# Replacements in a minibinder against a DUF4440 domain-containing protein

Target, a DUF4440 domain-containing protein from Pseudomonadota (possibly a single domain): MRKTYLAVAAALLAFGMVQPALAQNVSDTDASLDKLFGEHASYHQFFDDLRKAIGANDKHAVAAMVDYPFKTKINGKPTTVKSAAGFIVSYDKIVTVDVKDAVVQQTYPALFANWQGVMIGKGNVWFSGLVGKDKKTRIKIIGINH

Starting binder, 75 residues: MEDRDPELSEEELDARADEMAQILKESGDLEEIRRKGRRQHRYLVDHGDERLAERLNERMDRFFERKSAELRRRQ

Predicted structure:
């Protein structure tokens, strides 16, 4: 079933894993996001933007997609990154090769989602819609796991 | 499958998950519930309570799916 972010991903891979080789399509992903979050279009756009930014190593674009304060591990040590500037300084230690590979290889039809958000890879990146005090929803990266 | 000693029975797991989910559902607005729920789920997994963590996922999935449907109907 379930460990921290990785166990959520692993448990979801055991049961909620989309079978990439078998029965995945865009409309199933759209429907899942609609059911969970009430719409899919901005999530699809965010995923496409994230994949493009990661693939290009666009540190500024990726940092702008993150929810701060951002808790992650840097060199295996729990760290809180307080700002985009801090994220950019530590980019290569946070967005490791394994994270980059997982994002670039992920397709939209193969995304998994649950009440916590949208998962890329085996839980390498999680993103979710966050409602601010102004009641606007902003989709942000809420987890990066190695 | 893991050794179940001293694991909870299925009935105990369901009862614990129901209680946790109810506390979370009463803990704030939808975003607060989601944040607190993520923290609770992470805590369970970190402490080896993976079966309980999955039972919580199931309840929270149903809760958020229902809330999403309610919001769409009100629009």

The target's site comprised a helical stretch from Asp34 to Phe37, a loop bearing Trp115 and Gln116, and strand residues including Asn114, Ser128, Val131 and Ile142. The binder faced it with its second and third helices. All structures and binding effects here, however believable, were computed rather than measured. Each variant replaced binder residues in the working design, the best so far, and was compared with it.

1. The first variant put alanine in place of Glu54, leucine in place of Asp61 and tyrosine in place of Phe64. Glu54 had no steady partner; the others lay against target Trp115, with Asp61 hydrogen-bonding to its backbone. It ranked far worse. No reliable pose emerged, perhaps because leucine's side chain cannot make that bond.

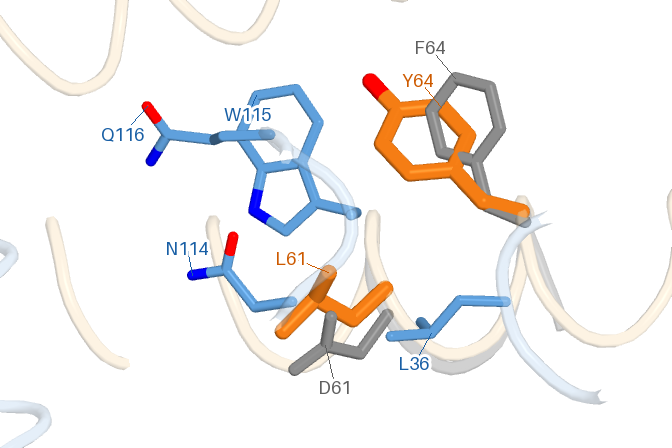
Leucine in place of Asp61 and tyrosine in place of Phe64, overlaid on the earlier pose near target Trp115, with old side chains gray, new ones orange and target residues blue. These views use one predicted model apiece and draw its polar contacts as dashes; the description keeps to bonds found in a majority of the models.

2. Glycine went in place of Arg51, which lacked steady contact, and threonine in place of Ser68, which hydrogen-bonded to target Lys35's backbone. The pair was predicted to boost binding greatly and was kept. In a shifted pose, Thr68 bonded to target Leu36's backbone and packed against target Phe37, while binder Asp61 reached target Asn114. Threonine's extra methyl plausibly suited the aromatic ring, though neither replacement was tested alone.

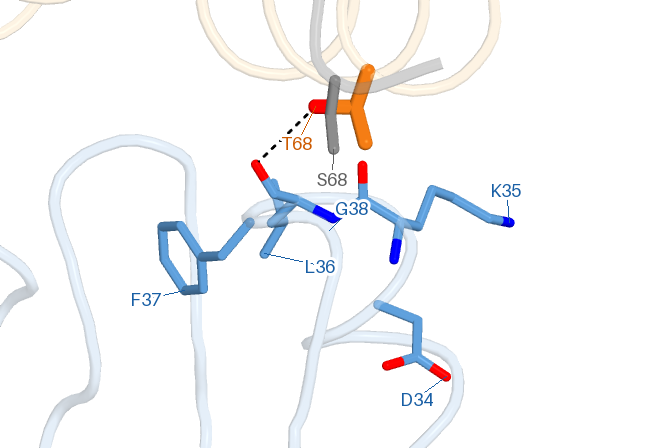
Threonine in place of Ser68, beside target Lys35, Leu36 and Phe37.

3. Next came asparagine in place of Arg38 and tyrosine in place of the noncontacting Glu58. Arg38 had rested against target Trp115, Gln116 and Ile142, hydrogen-bonding to Ser128 and the Gln116 backbone. This was a much poorer predicted binder, with no dependable pose. Asparagine was probably too short to span those partners.

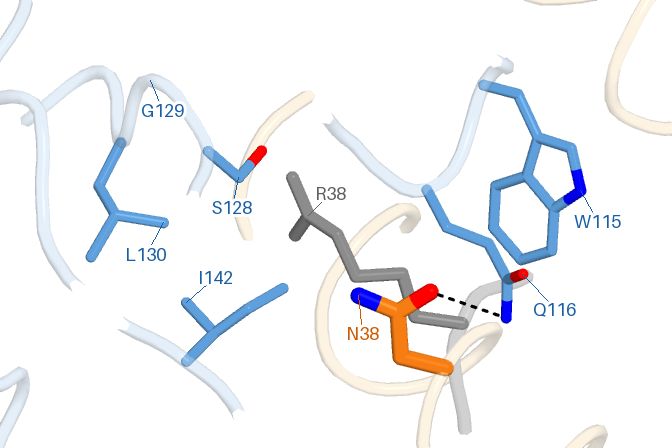
Asparagine in place of Arg38, with target Trp115, Gln116, Ser128 and Ile142.

4. This variant had tyrosine in place of Arg34, glutamine in place of the noncontacting Glu58 and valine in place of Asp61. Arg34 and Asp61 had both held target Trp115 through packing and bonds to its backbone. It underperformed badly in silico and could not be placed confidently, possibly because those bonds were disrupted.

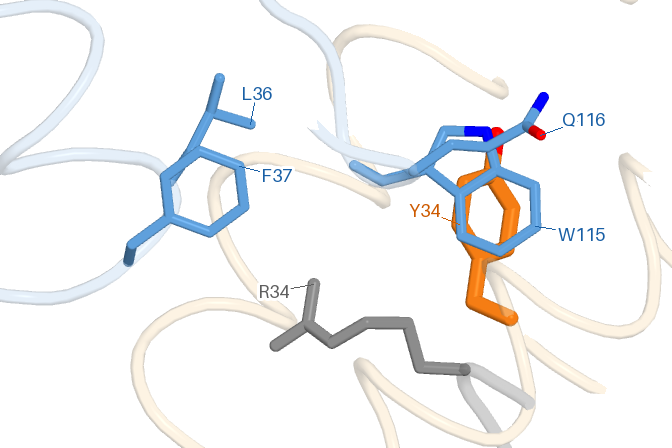
Tyrosine in place of Arg34, overlaid on the earlier pose near target Leu36 and Trp115.

5. Arginine went in place of Glu31, and histidine in place of both Asn57 and Glu58. Glu31 had grazed target Leu130 and Val131, Asn57 had hydrogen-bonded to target Trp115 and Gln116, and Glu58 had no partner. The result was far inferior by the score, its pose uncertain. A ring at position 57 may have fitted the loop poorly.

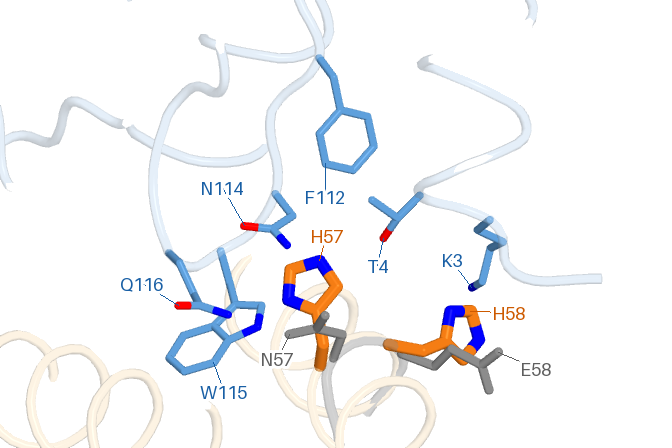
Histidines in place of Asn57 and Glu58, overlaid on the earlier pose near target Trp115 and Gln116.

6. The replacements were tyrosine in place of His41, phenylalanine in place of the noncontacting Glu50 and asparagine in place of Thr68. His41 had touched and hydrogen-bonded to target Gln116; Thr68 had engaged target Leu36 and Phe37. The variant ranked about level and was dropped. Tyr41 kept only the packing and Asn68 only the backbone bond. As the pose moved, binder Arg72 bonded to target Asp34's backbone, perhaps compensating.

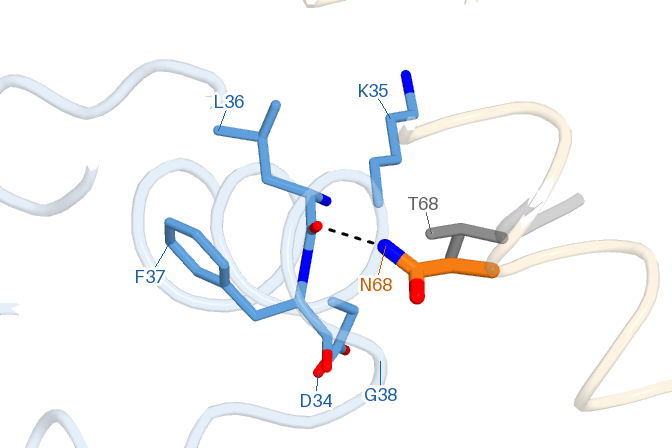
Asparagine in place of Thr68, near target Leu36 and Phe37.

7. Tryptophan went in place of His41, valine in place of the noncontacting Leu56 and isoleucine in place of Glu65. His41 had engaged target Gln116, and Glu65 had leaned on target Lys35 and Leu36. The variant outperformed the working design in silico and succeeded it. Trp41 and Ile65 packed against the same partners in an adjusted pose, and binder Glu31 met target Leu130. Isoleucine may have matched its largely aliphatic neighbours better, though the credit could not be divided.

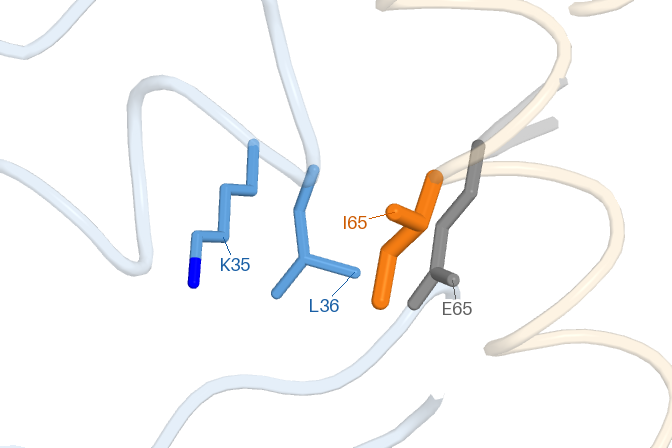
Isoleucine in place of Glu65, beside target Lys35 and Leu36.

8. Alanine stood in place of Arg42, which had hydrogen-bonded to target Asn145, and glycine in place of Asp61, which had engaged target Asn114 and Trp115. This was predicted to diminish binding sharply, and no trustworthy pose remained. Both replacements removed hydrogen-bonding groups, and glycine may also have loosened the helix.

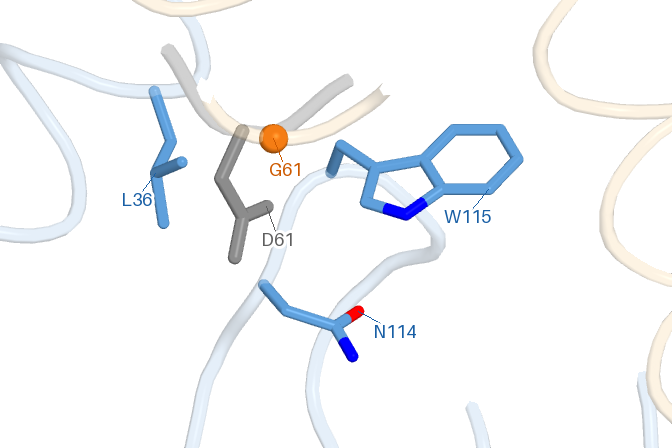
Glycine in place of Asp61, near target Asn114 and Trp115.

9. Alanine in place of Glu26 and glutamine in place of Arg35, both noncontacting, accompanied aspartate in place of Asn57, a partner of target Trp115 and Gln116. Predicted binding was essentially unchanged, and none was kept. Asp57 preserved the hydrogen bonds, probably through its similar shape, while the pose shifted and binder Arg38 regained its bond to target Ser128.

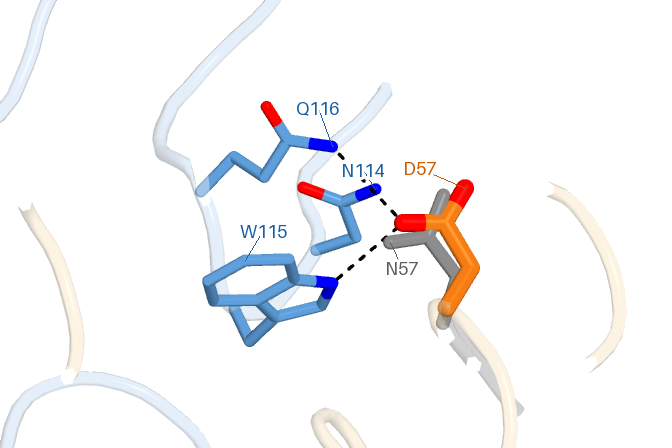
Aspartate in place of Asn57, beside target Trp115 and Gln116.

10. Aspartate in place of Asn57, at the same target loop, was now paired with tyrosine in place of the noncontacting Glu50. The variant ranked better and became the working design. Asp57 kept the loop bonds, binder Arg38 again reached target Ser128, and binder Glu31 left target Leu130. Tyr50 found no steady partner, so the contacts did not explain the difference from variant 9.

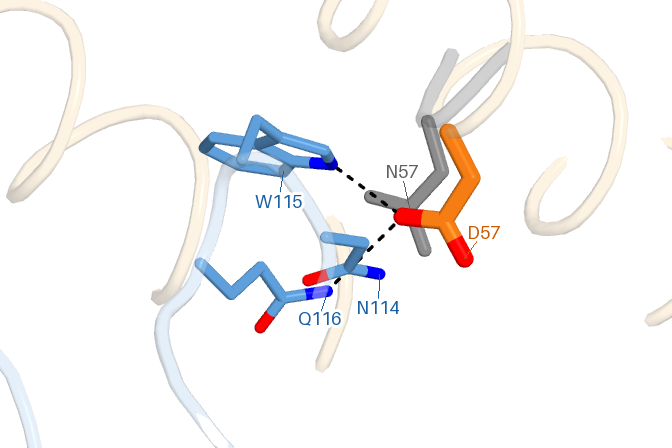
Aspartate in place of Asn57, with target Asn114, Trp115 and Gln116.

11. Phenylalanine in place of Leu8 and asparagine in place of Asp29 altered binder loops at positions without steady target contact. The variant was inferior by the score. The pose moved, but neither new residue engaged the target, leaving the loss unexplained.

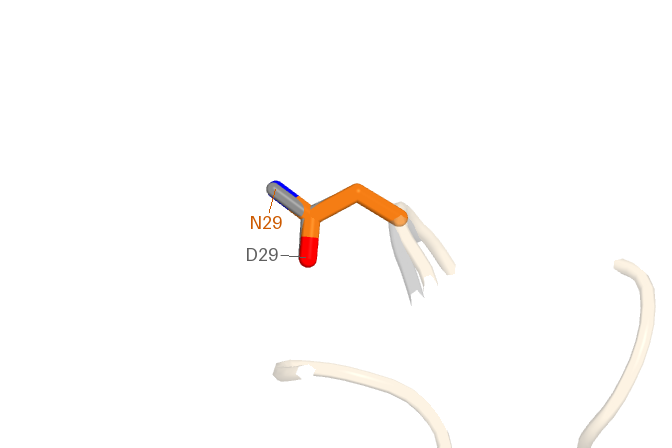
Asparagine in place of Asp29, with the old binder overlaid on the new pose and no target residue nearby.

12. Asparagine in place of Asp29 returned with glutamine in place of Arg35, neither original having a steady partner. This made a poorer predicted binder. Gln35 touched target Leu130 and bonded to Val131's backbone, and other backbone bonds appeared. However, binder Asp61 lost target Asn114 and binder Thr68 lost target Leu36, which may have outweighed those gains.

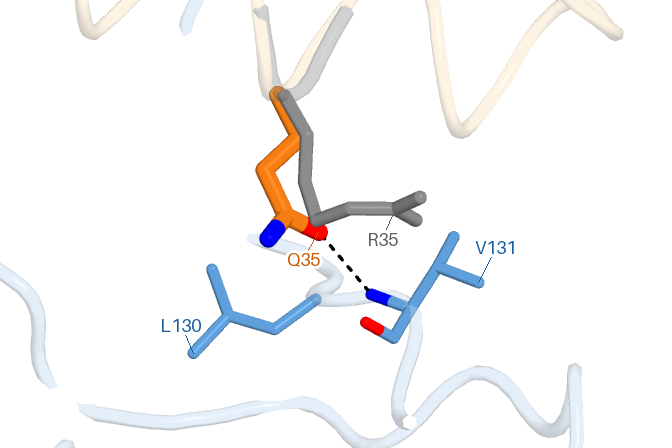
Glutamine in place of Arg35 near target Leu130 and Val131, with the old binder overlaid on the new pose.

13. Aspartate went in place of Glu31, lysine in place of Arg34 and glutamine in place of Gly37. Glu31 had touched target Val131, Arg34 had held target Trp115, and Gly37 had brushed that tryptophan. The variant ranked far worse and lacked a credible pose. Lysine may not have reproduced arginine's bonding geometry, or glutamine may have crowded the tryptophan.

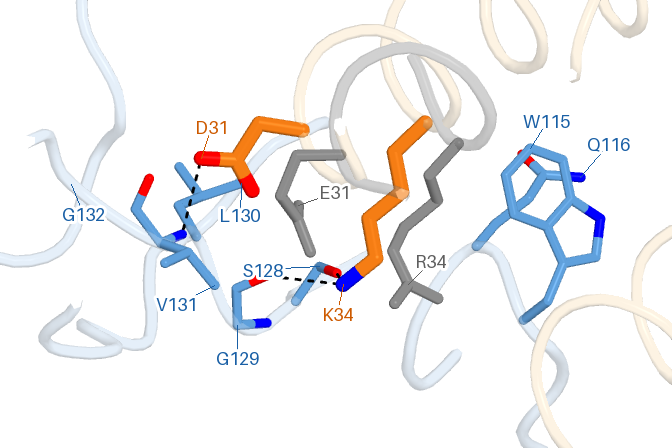
Lysine in place of Arg34 and aspartate in place of Glu31, near target Trp115 and Val131.

14. Phenylalanine in place of Leu8 was combined with glutamine in place of Arg35, both at noncontacting positions. The pair underperformed in silico. The pose shifted without either gaining a steady partner, so the contacts offered no explanation.

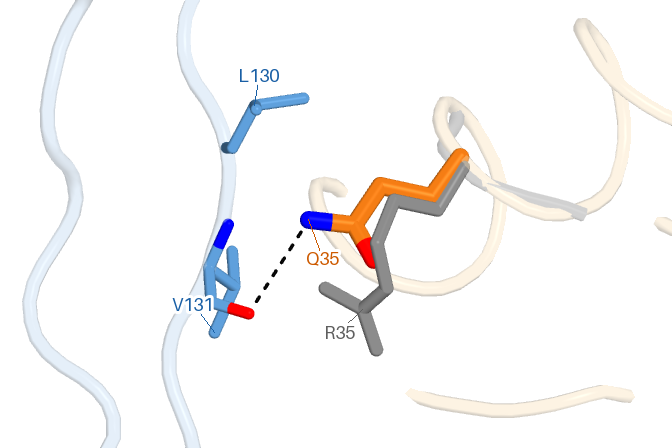
Glutamine in place of Arg35 beside target Leu130 and Val131, with the old binder superimposed on the new pose.

15. Phenylalanine went in place of the noncontacting Arg55, and valine in place of Phe64, which had lain against target Trp115. They were predicted to diminish binding greatly. In a changed pose, Val64 touched target Leu36 and Trp115, and binder Trp41 and Val56 reached that tryptophan, but binder Arg38 lost target Ser128. The added contacts may not have made up for the missing ring, although Phe55 could also have been responsible.

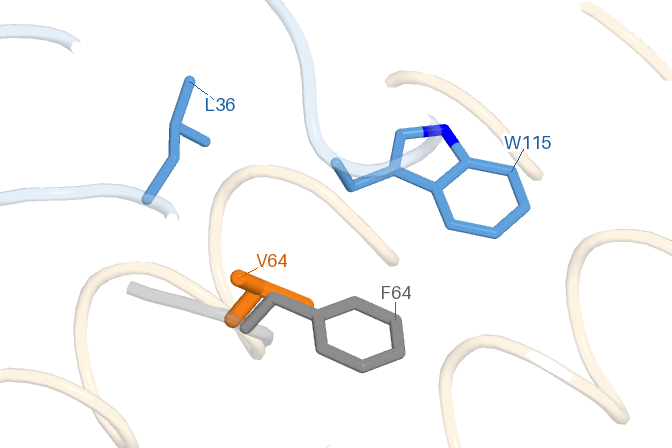
Valine in place of Phe64, with target Leu36 and Trp115.

16. Glutamine in place of Met60 and methionine in place of Asp61 changed residues lining target Trp115, whose backbone Asp61 also bonded. The variant was far inferior by the score, with no convincing pose. Swapping polar and nonpolar character probably mismatched both the ring and its backbone.

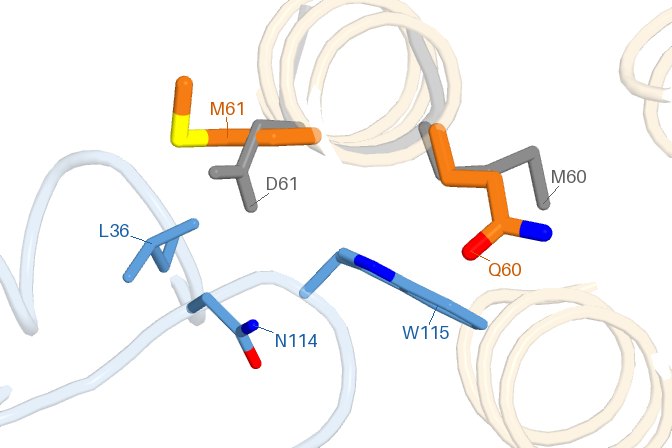
Glutamine in place of Met60 and methionine in place of Asp61, overlaid on the earlier pose near target Asn114 and Trp115.

17. Phenylalanine in place of the noncontacting Arg55 came with asparagine in place of Thr68, which had contacted target Lys35, Leu36 and Phe37. The variant ranked far worse. The pose moved, Asn68 bonded to the target's Lys35 and Leu36 backbones and touched Phe37, and Phe55 grazed target Arg2. Since Asn68 had appeared in the neutral variant 6, suspicion fell on Phe55, shared with variant 15.

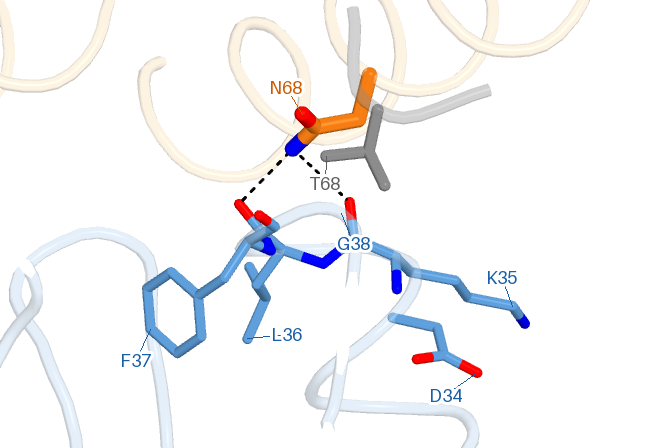
Asparagine in place of Thr68 near target Lys35, Leu36 and Phe37, with the old binder overlaid on the new pose.

The best design overall was variant 10: MEDRDPELSEEELDARADEMAQILKESGDLEEIRRKGRRQWRYLVDHGDYGLAERVDERMDRFFIRKTAELRRRQ

It carried Trp41, Tyr50, Gly51, Val56, Asp57, Ile65 and Thr68, ranked far better than the start, and had a confidently predicted interface.

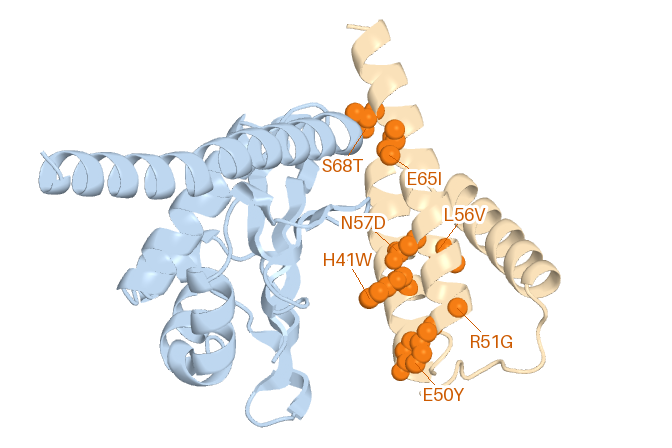
The final complex, with the target pale blue, the binder pale orange and side chains differing from the start as orange spheres.

The predictions favored a binder that surrounded target Trp115 and Gln116. On the binder, that meant long arginines at 34 and 38, aspartate at 61 for the backbone bond, asparagine or aspartate at 57, and nonpolar Met60 and Phe64, with an aromatic residue accepted at 41. Against the target's helical stretch, they favored binder Ile65 for packing and Thr68 for packing plus hydrogen bonding, with Arg72 reaching the backbone.

They disfavored variants that replaced binder Arg34, Arg38, Met60, Asp61 or Phe64, or introduced His57 or Phe55. Variants with Phe8, Asn29 or Gln35 never improved. Because replacements always came in groups, these preferences remained inferences, and new contacts alone did not ensure a better predicted binder.